Designing a minibinder for an HK97 gp10 family phage protein

The target is an HK97 gp10 family phage protein from Peptostreptococcaceae, or possibly one domain of it.

Target sequence: MSLECNFSDLINKLVNMEKKVKKEIADKALDKGADIILQGQKNNAPVDTGRLKNSLVKGDKKGTGEKREINIGLIKADRDVARYGYVQEHGTSSMNGKKWIKNAWESNKQQANEAIKESIMEDLLK

Starting binder, 64 residues: NEKELVKIKNVIGEAIKKDGDDEYDDEFKKKGKKKSKPKLKYTITLDIDELIKKLIKLLKKLKN

The site combines a strand, around target residues R68 to I72, with largely nonpolar helical surfaces. The binder pairs its second strand with the target's and lays two helices against target residues such as F7, L14 and M121. All structures and outcomes here are computed predictions, untested by experiment.

Each step mutates the best binder so far, called the parent. Binder residues are given by position, while labels such as W105 always belong to the target.

Problem. Step 1 changes K to S at position 39, a loop residue grazing L74, and D to N at position 49 in the second helix, where aspartate forms a salt bridge with K22 beside the acidic E66. Would this be a gain or a loss for binding?

Solution. Neither is predicted, and the parent stays. Serine still grazes L74, and asparagine hydrogen-bonds to K22 and E66. Losing an attraction and a repulsion together may even out.

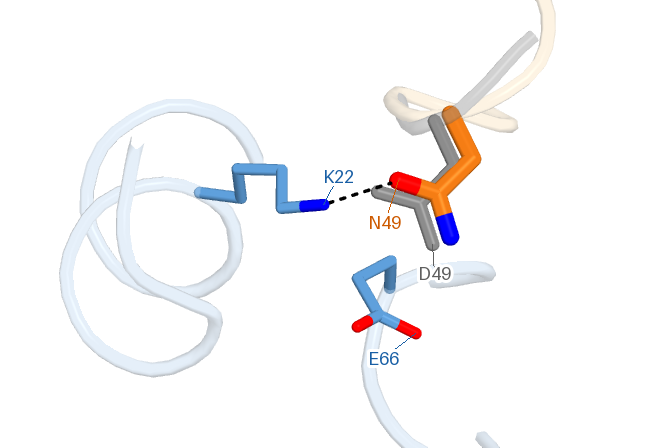
D to N at position 49, with the old side chain gray, the new one orange, and target residues K22 and E66 blue. These views use one predicted model apiece and draw its polar contacts as dashes; some don't hold up in repeat predictions, and the text doesn't count them.

Problem. Step 2 changes Y to R at position 24 and E to Q at position 27. In this loop, tyrosine rests against Y86 and glutamate pairs with R79. What is the impact on binding strength?

Solution. Predicted strength is about the same, so the parent stays. Neither new residue holds a steady contact, suggesting that the old interactions contribute little.

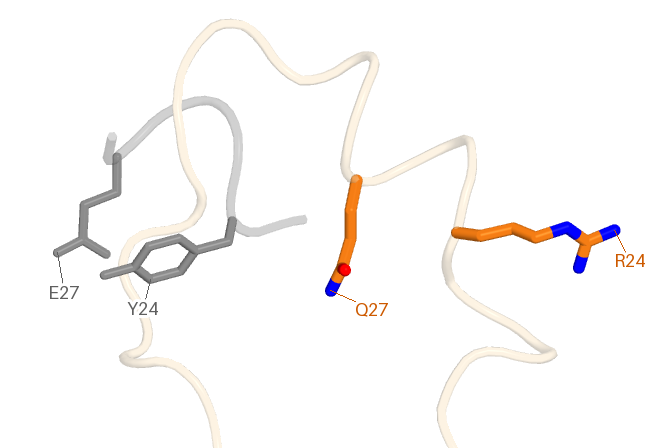
Y to R at position 24 and E to Q at position 27, with the old binder overlaid on the new pose.

Problem. Step 3 changes D to E at position 22, a loop residue hydrogen-bonded to H90. Does the binder now bind more or less avidly?

Solution. Apparently neither, as modelled, and the mutation is dropped. The longer acid loses that bond and approaches the like-charged E89. A new contact between position 24 and H90 may compensate.

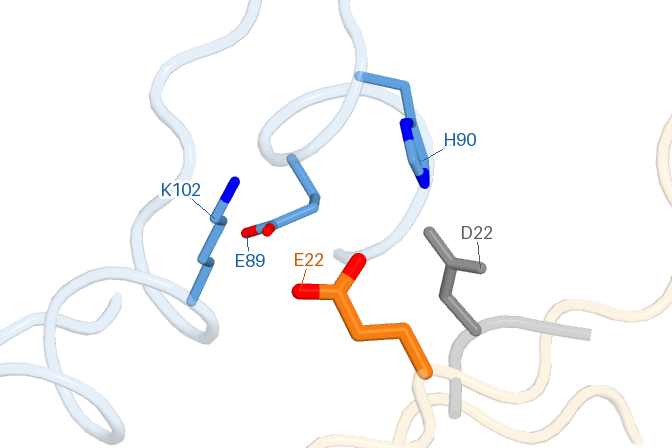
D to E at position 22, with target E89, H90 and K102.

Problem. Step 4 changes E to T at position 27, the partner of R79, and K to R at position 41, which touches N71 from the second strand. Is this a better or a worse binder?

Solution. It is predicted to be comparable, and the parent stays. Arginine keeps the N71 contact while threonine disengages, so the R79 salt bridge again looks dispensable.

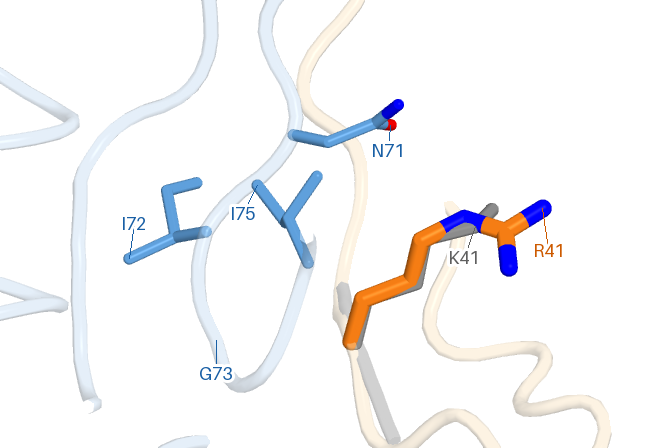
K to R at position 41, with target N71, I72, G73 and I75.

Problem. Step 5 changes L to M at position 59, where the second helix meets F7, L10 and I11. Does the variant bind more tightly than the parent?

Solution. No, about as tightly by prediction, so leucine stays. Methionine keeps those contacts and reaches L14, while position 36 gains a backbone hydrogen bond with R79. Either greasy side chain seems to suit this patch.

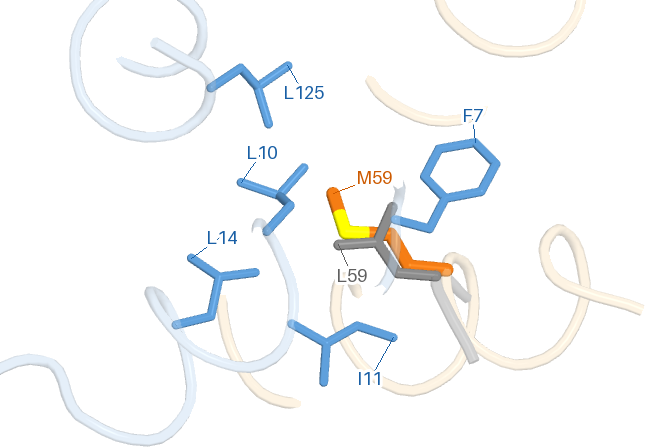
L to M at position 59, with target F7, L10, I11 and L14.

Problem. Step 6 changes N to Y at position 1, the chain's tip, which only brushes L3. Is that a gain or a loss?

Solution. Neither, in the computation, and the parent stays. Tyrosine just skims E4, probably burying too little of its ring to matter.

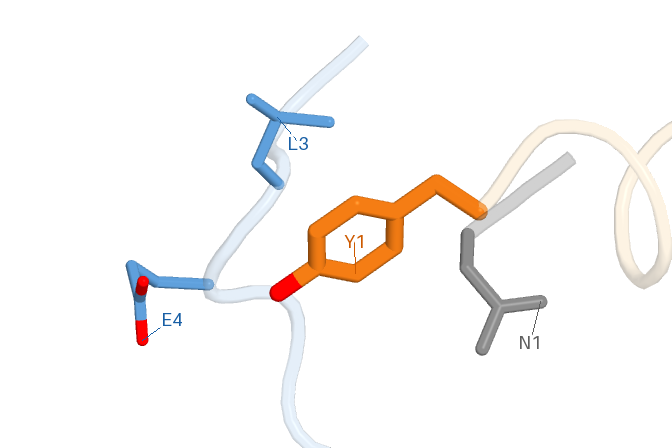
N to Y at position 1, with target L3 and E4.

Problem. Step 7 changes S to F at position 36, a loop residue without a steady partner, and Y to F at position 42. That second-strand tyrosine pairs its backbone with I72 and lies against I101, K102 and W105. What happens to binding strength?

Solution. Computed strength hardly moves, and neither mutation is kept. Position 42 retains its contacts, position 36 meets R83, and position 38 adds Y86. The extra loop contacts bring no evident benefit.

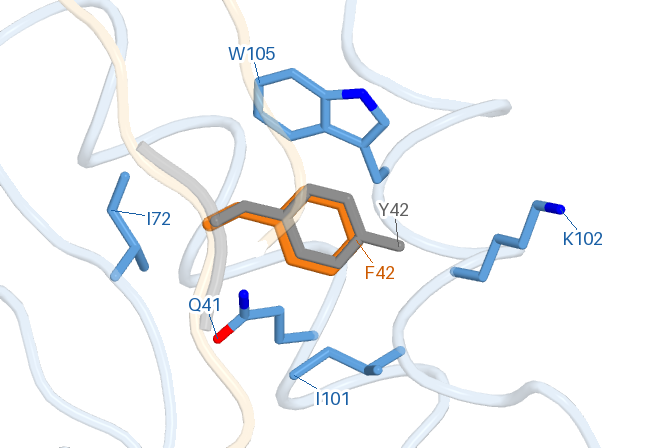
Y to F at position 42 in the double mutant, with target I72, I101, K102 and W105.

Problem. Step 8 changes Y to F at position 42 alone, against the same I101, K102 and W105. Is binding more or less avid?

Solution. Predicted binding looks unchanged, so tyrosine stays. Phenylalanine preserves the packing and backbone pairing, which suggests the hydroxyl is unnecessary.

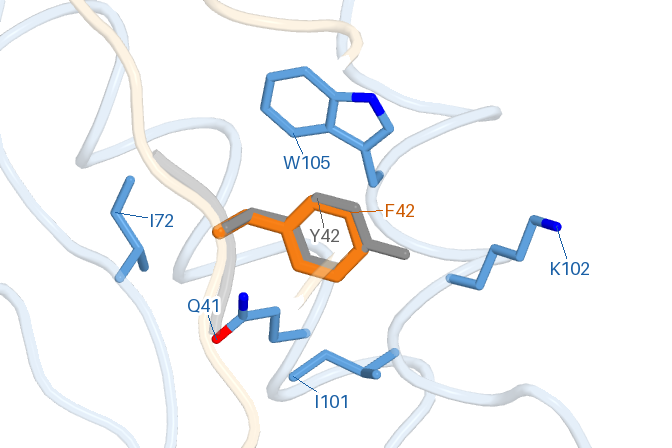
Y to F at position 42 alone, with target Q41, I72, I101, K102 and W105.

Problem. Step 9 changes F to A at position 28, a loop residue with no lasting target contact, and Y to V at position 42, removing the ring beside I101, K102 and W105. Does that make a better or a worse binder?

Solution. Neither is predicted, and the parent stays. Alanine remains unengaged. Valine keeps only W105 and the I72 backbone bond, while position 40 loses packing with L74 and position 44 with I116. Valine's preference for strands may offset these losses.

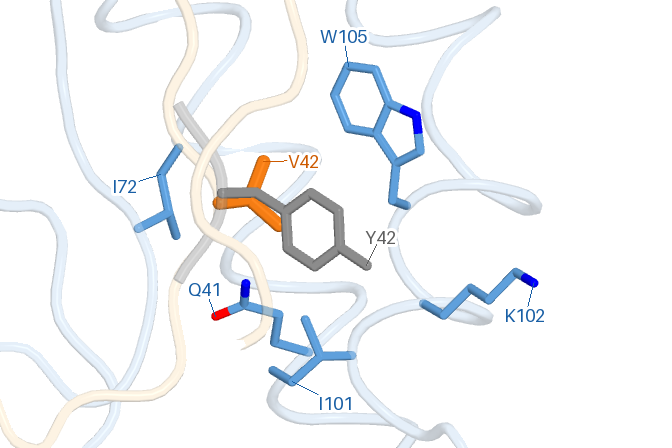
Y to V at position 42, with target I72, I101, K102 and W105.

Problem. Step 10 changes K to E at position 41, beside N71, and I to Q at position 52, where the second helix contacts L14 and K22. Does this variant bind more tightly?

Solution. No, its modelled binding is similar, and the parent stays. Glutamate still touches N71. Glutamine remains against L14 and hydrogen-bonds to its backbone and to K22, perhaps repaying the cost of a polar group there.

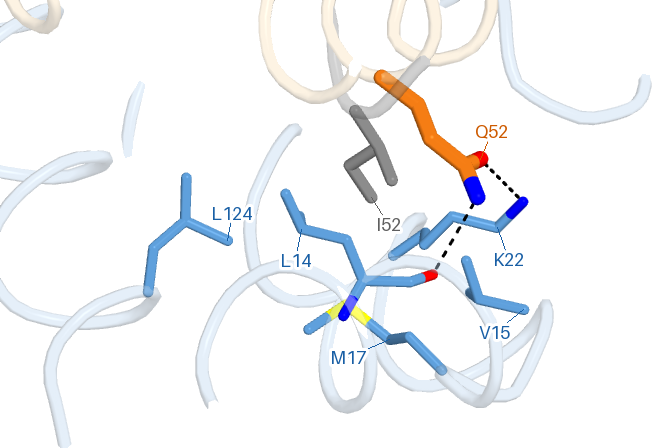
I to Q at position 52, with target L14, V15, M17 and K22.

Problem. Step 11 changes K to I at position 18 and K to N at position 35. The former lysine, in the first strand, leans on W105 and hydrogen-bonds to N113; the latter, in a loop, has no steady partner. Would this be a gain or a loss?

Solution. A predicted gain, and this becomes the parent. Isoleucine keeps W105 but gives up the hydrogen bond, and asparagine brushes R79. Position 37 gains a bond to the backbone of A77, position 38 meets Y86, and position 44 trades W105 for G33. A nonpolar neighbor may suit the tryptophan better, but neither mutation is tested alone.

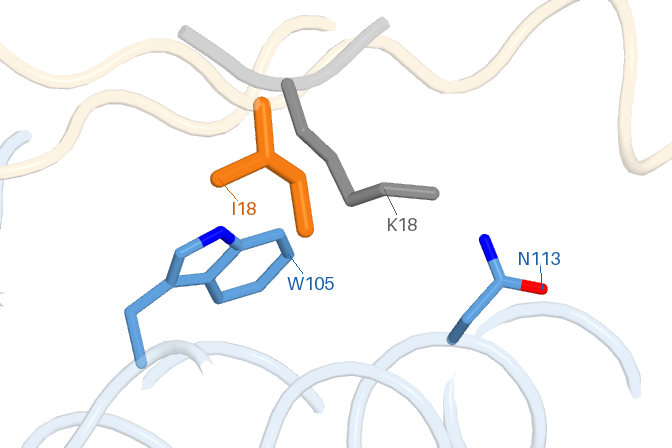
K to I at position 18, with target W105 and N113.

Problem. Step 12 changes G to L at position 20, an unengaged first-strand residue, and I to P at position 44. That second-strand isoleucine touches L30, G33, A34, I70 and I72, and pairs its backbone with I70. How does binding strength respond?

Solution. Predicted strength increases, and both mutations are carried forward. Leucine only grazes I101, and proline keeps just I70 and I72. Proline often disrupts strands because it lacks an amide hydrogen, yet the I70 bond survives, presumably through its carbonyl. Elsewhere, position 18 reaches I37, position 52 reaches L124, and position 41 hydrogen-bonds to N71. Either mutation might stiffen the backbone, but the contacts do not settle the cause.

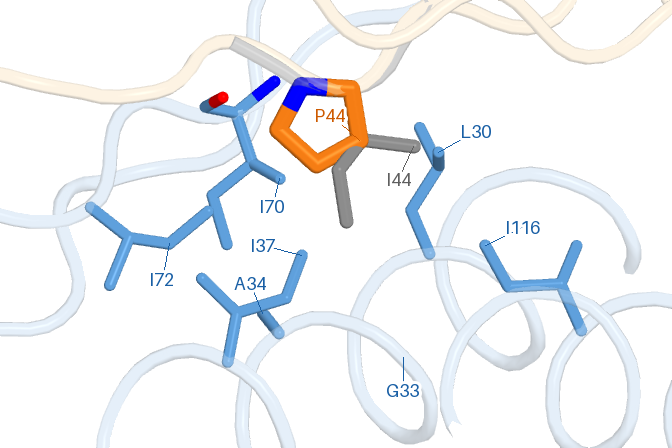
I to P at position 44, with target L30, G33, A34, I70 and I72.

Problem. Step 13 changes L to Y at position 40. Just before the second strand, this leucine shares a backbone hydrogen bond with L74 and nestles among L74, E89, W100 and I101. Does the binder then bind more or less avidly?

Solution. Far less avidly, by prediction, so leucine stays. Tyrosine touches Y86, E89 and I101 but loses W100 and L74, backbone bond included, and position 22 lets go of H90. The larger ring probably fits poorly and displaces the loop.

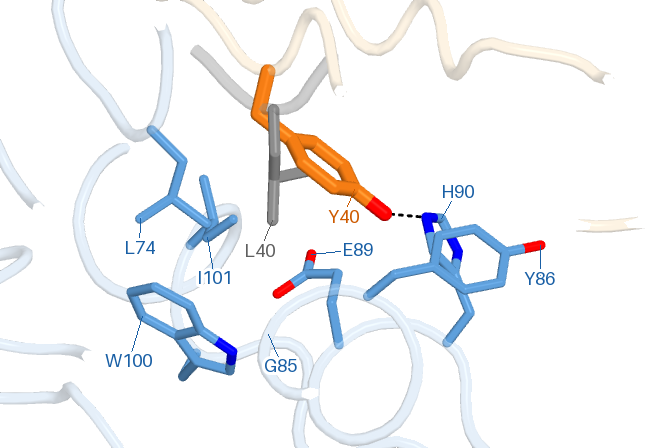
L to Y at position 40, with target L74, Y86, E89, W100 and I101.

Problem. Step 14 changes K to Y at position 9 and D to S at position 22. The first-helix lysine forms salt bridges with E114 and E118 and lies along K117 and M121; the aspartate touches and hydrogen-bonds to H90. Is the result a better or a worse binder?

Solution. A worse one, as modelled, and the parent stays. Tyrosine keeps the packing but replaces the salt bridges with a hydrogen bond to E114, while serine loses H90. Lost charge pairing is a plausible cause, though either mutation could contribute.

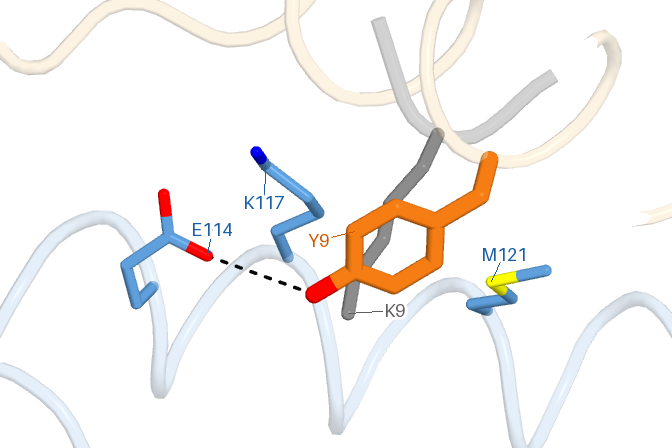
K to Y at position 9, with target E114, K117 and M121 and the old binder overlaid on the new pose.

Problem. Step 15 changes Y to V at position 42, where tyrosine now contacts I101 and W105 and still pairs with I72. Does the variant bind more tightly than the parent?

Solution. Yes, it is predicted to, and it becomes the parent. Valine keeps the backbone bond and sits against I37 and W105. Position 18 shifts to K109 and a backbone hydrogen bond with W105, and the leucine at position 20 now covers I101, K102 and W105. Valine brings no gain in step 9, so it may help by making room for neighbors acquired since, although that step also mutates position 28.

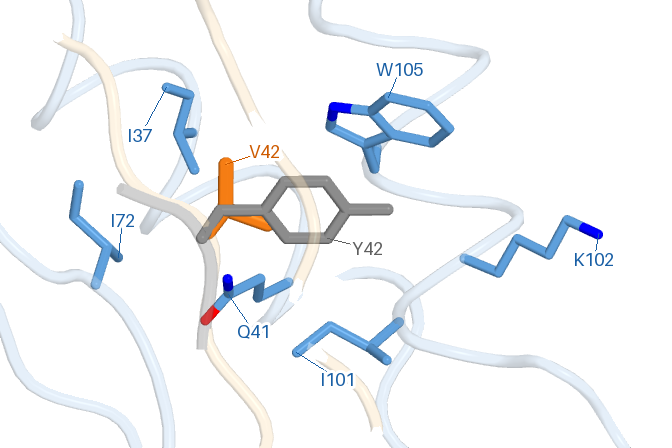
Y to V at position 42, with target I37, I72, I101 and W105.

Problem. Step 16 changes L to I at position 46, a second-strand residue that pairs its backbone with R68 and contacts A26, L30 and I120. Is this a gain or a loss?

Solution. Neither is expected, and the parent stays. Isoleucine keeps these contacts and adds I116, so the pocket seems to accept either shape.

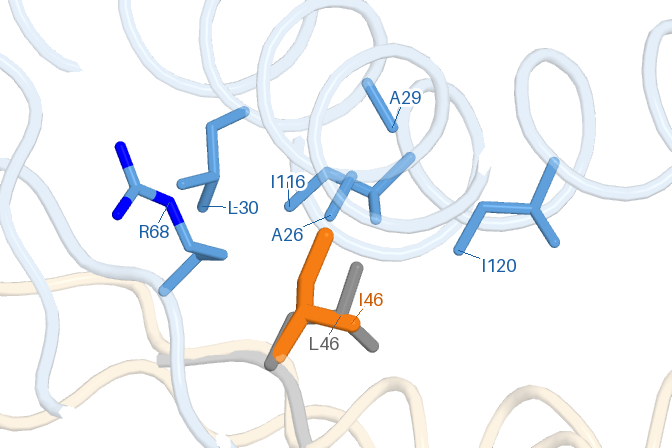
L to I at position 46, with target A26, L30, R68, I116 and I120.

The best design comes from step 15 and is predicted to bind far better than the start, with a confidently modelled interface. It carries I at position 18, L at 20, N at 35, V at 42 and P at 44.

Final sequence: NEKELVKIKNVIGEAIKIDLDDEYDDEFKKKGKKNSKPKLKVTPTLDIDELIKKLIKLLKKLKN

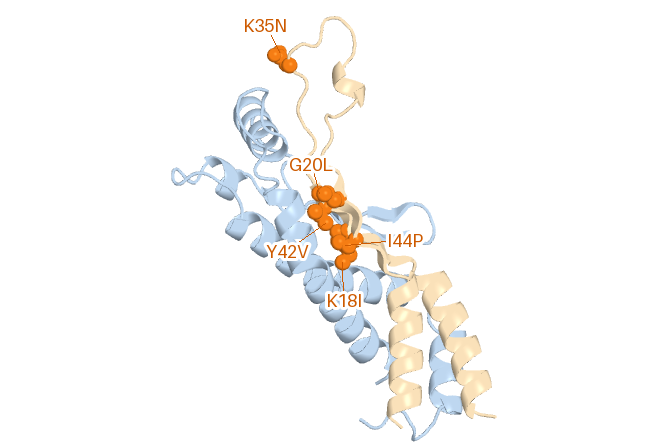
The final complex, with the target pale blue, the binder pale orange, and side chains that differ from the start as orange spheres.

What, then, does this target want? The predictions favor backbone pairing from binder positions 40, 42, 44 and 46 to L74, I72, I70 and R68, with nonpolar side chains: leucine at 40, valine at 42, proline at 44, and leucine or isoleucine at 46. Valine is favored in the company of isoleucine at 18 and leucine at 20, and these two, like the proline, are supported only as parts of paired mutations. The binder's helices supply further nonpolar contacts, including position 12 against I120 and M121, and leucine or methionine at 59 against F7 and I11.

The predictions argue against tyrosine at position 40, and against giving up the lysine at 9 together with the aspartate at 22. They are largely indifferent to the changes tried at positions 1, 24, 27, 28, 36, 39, 41, 49 and 52. Overall, they appear to favor side chains that fit together around the paired strand over simply adding contacts.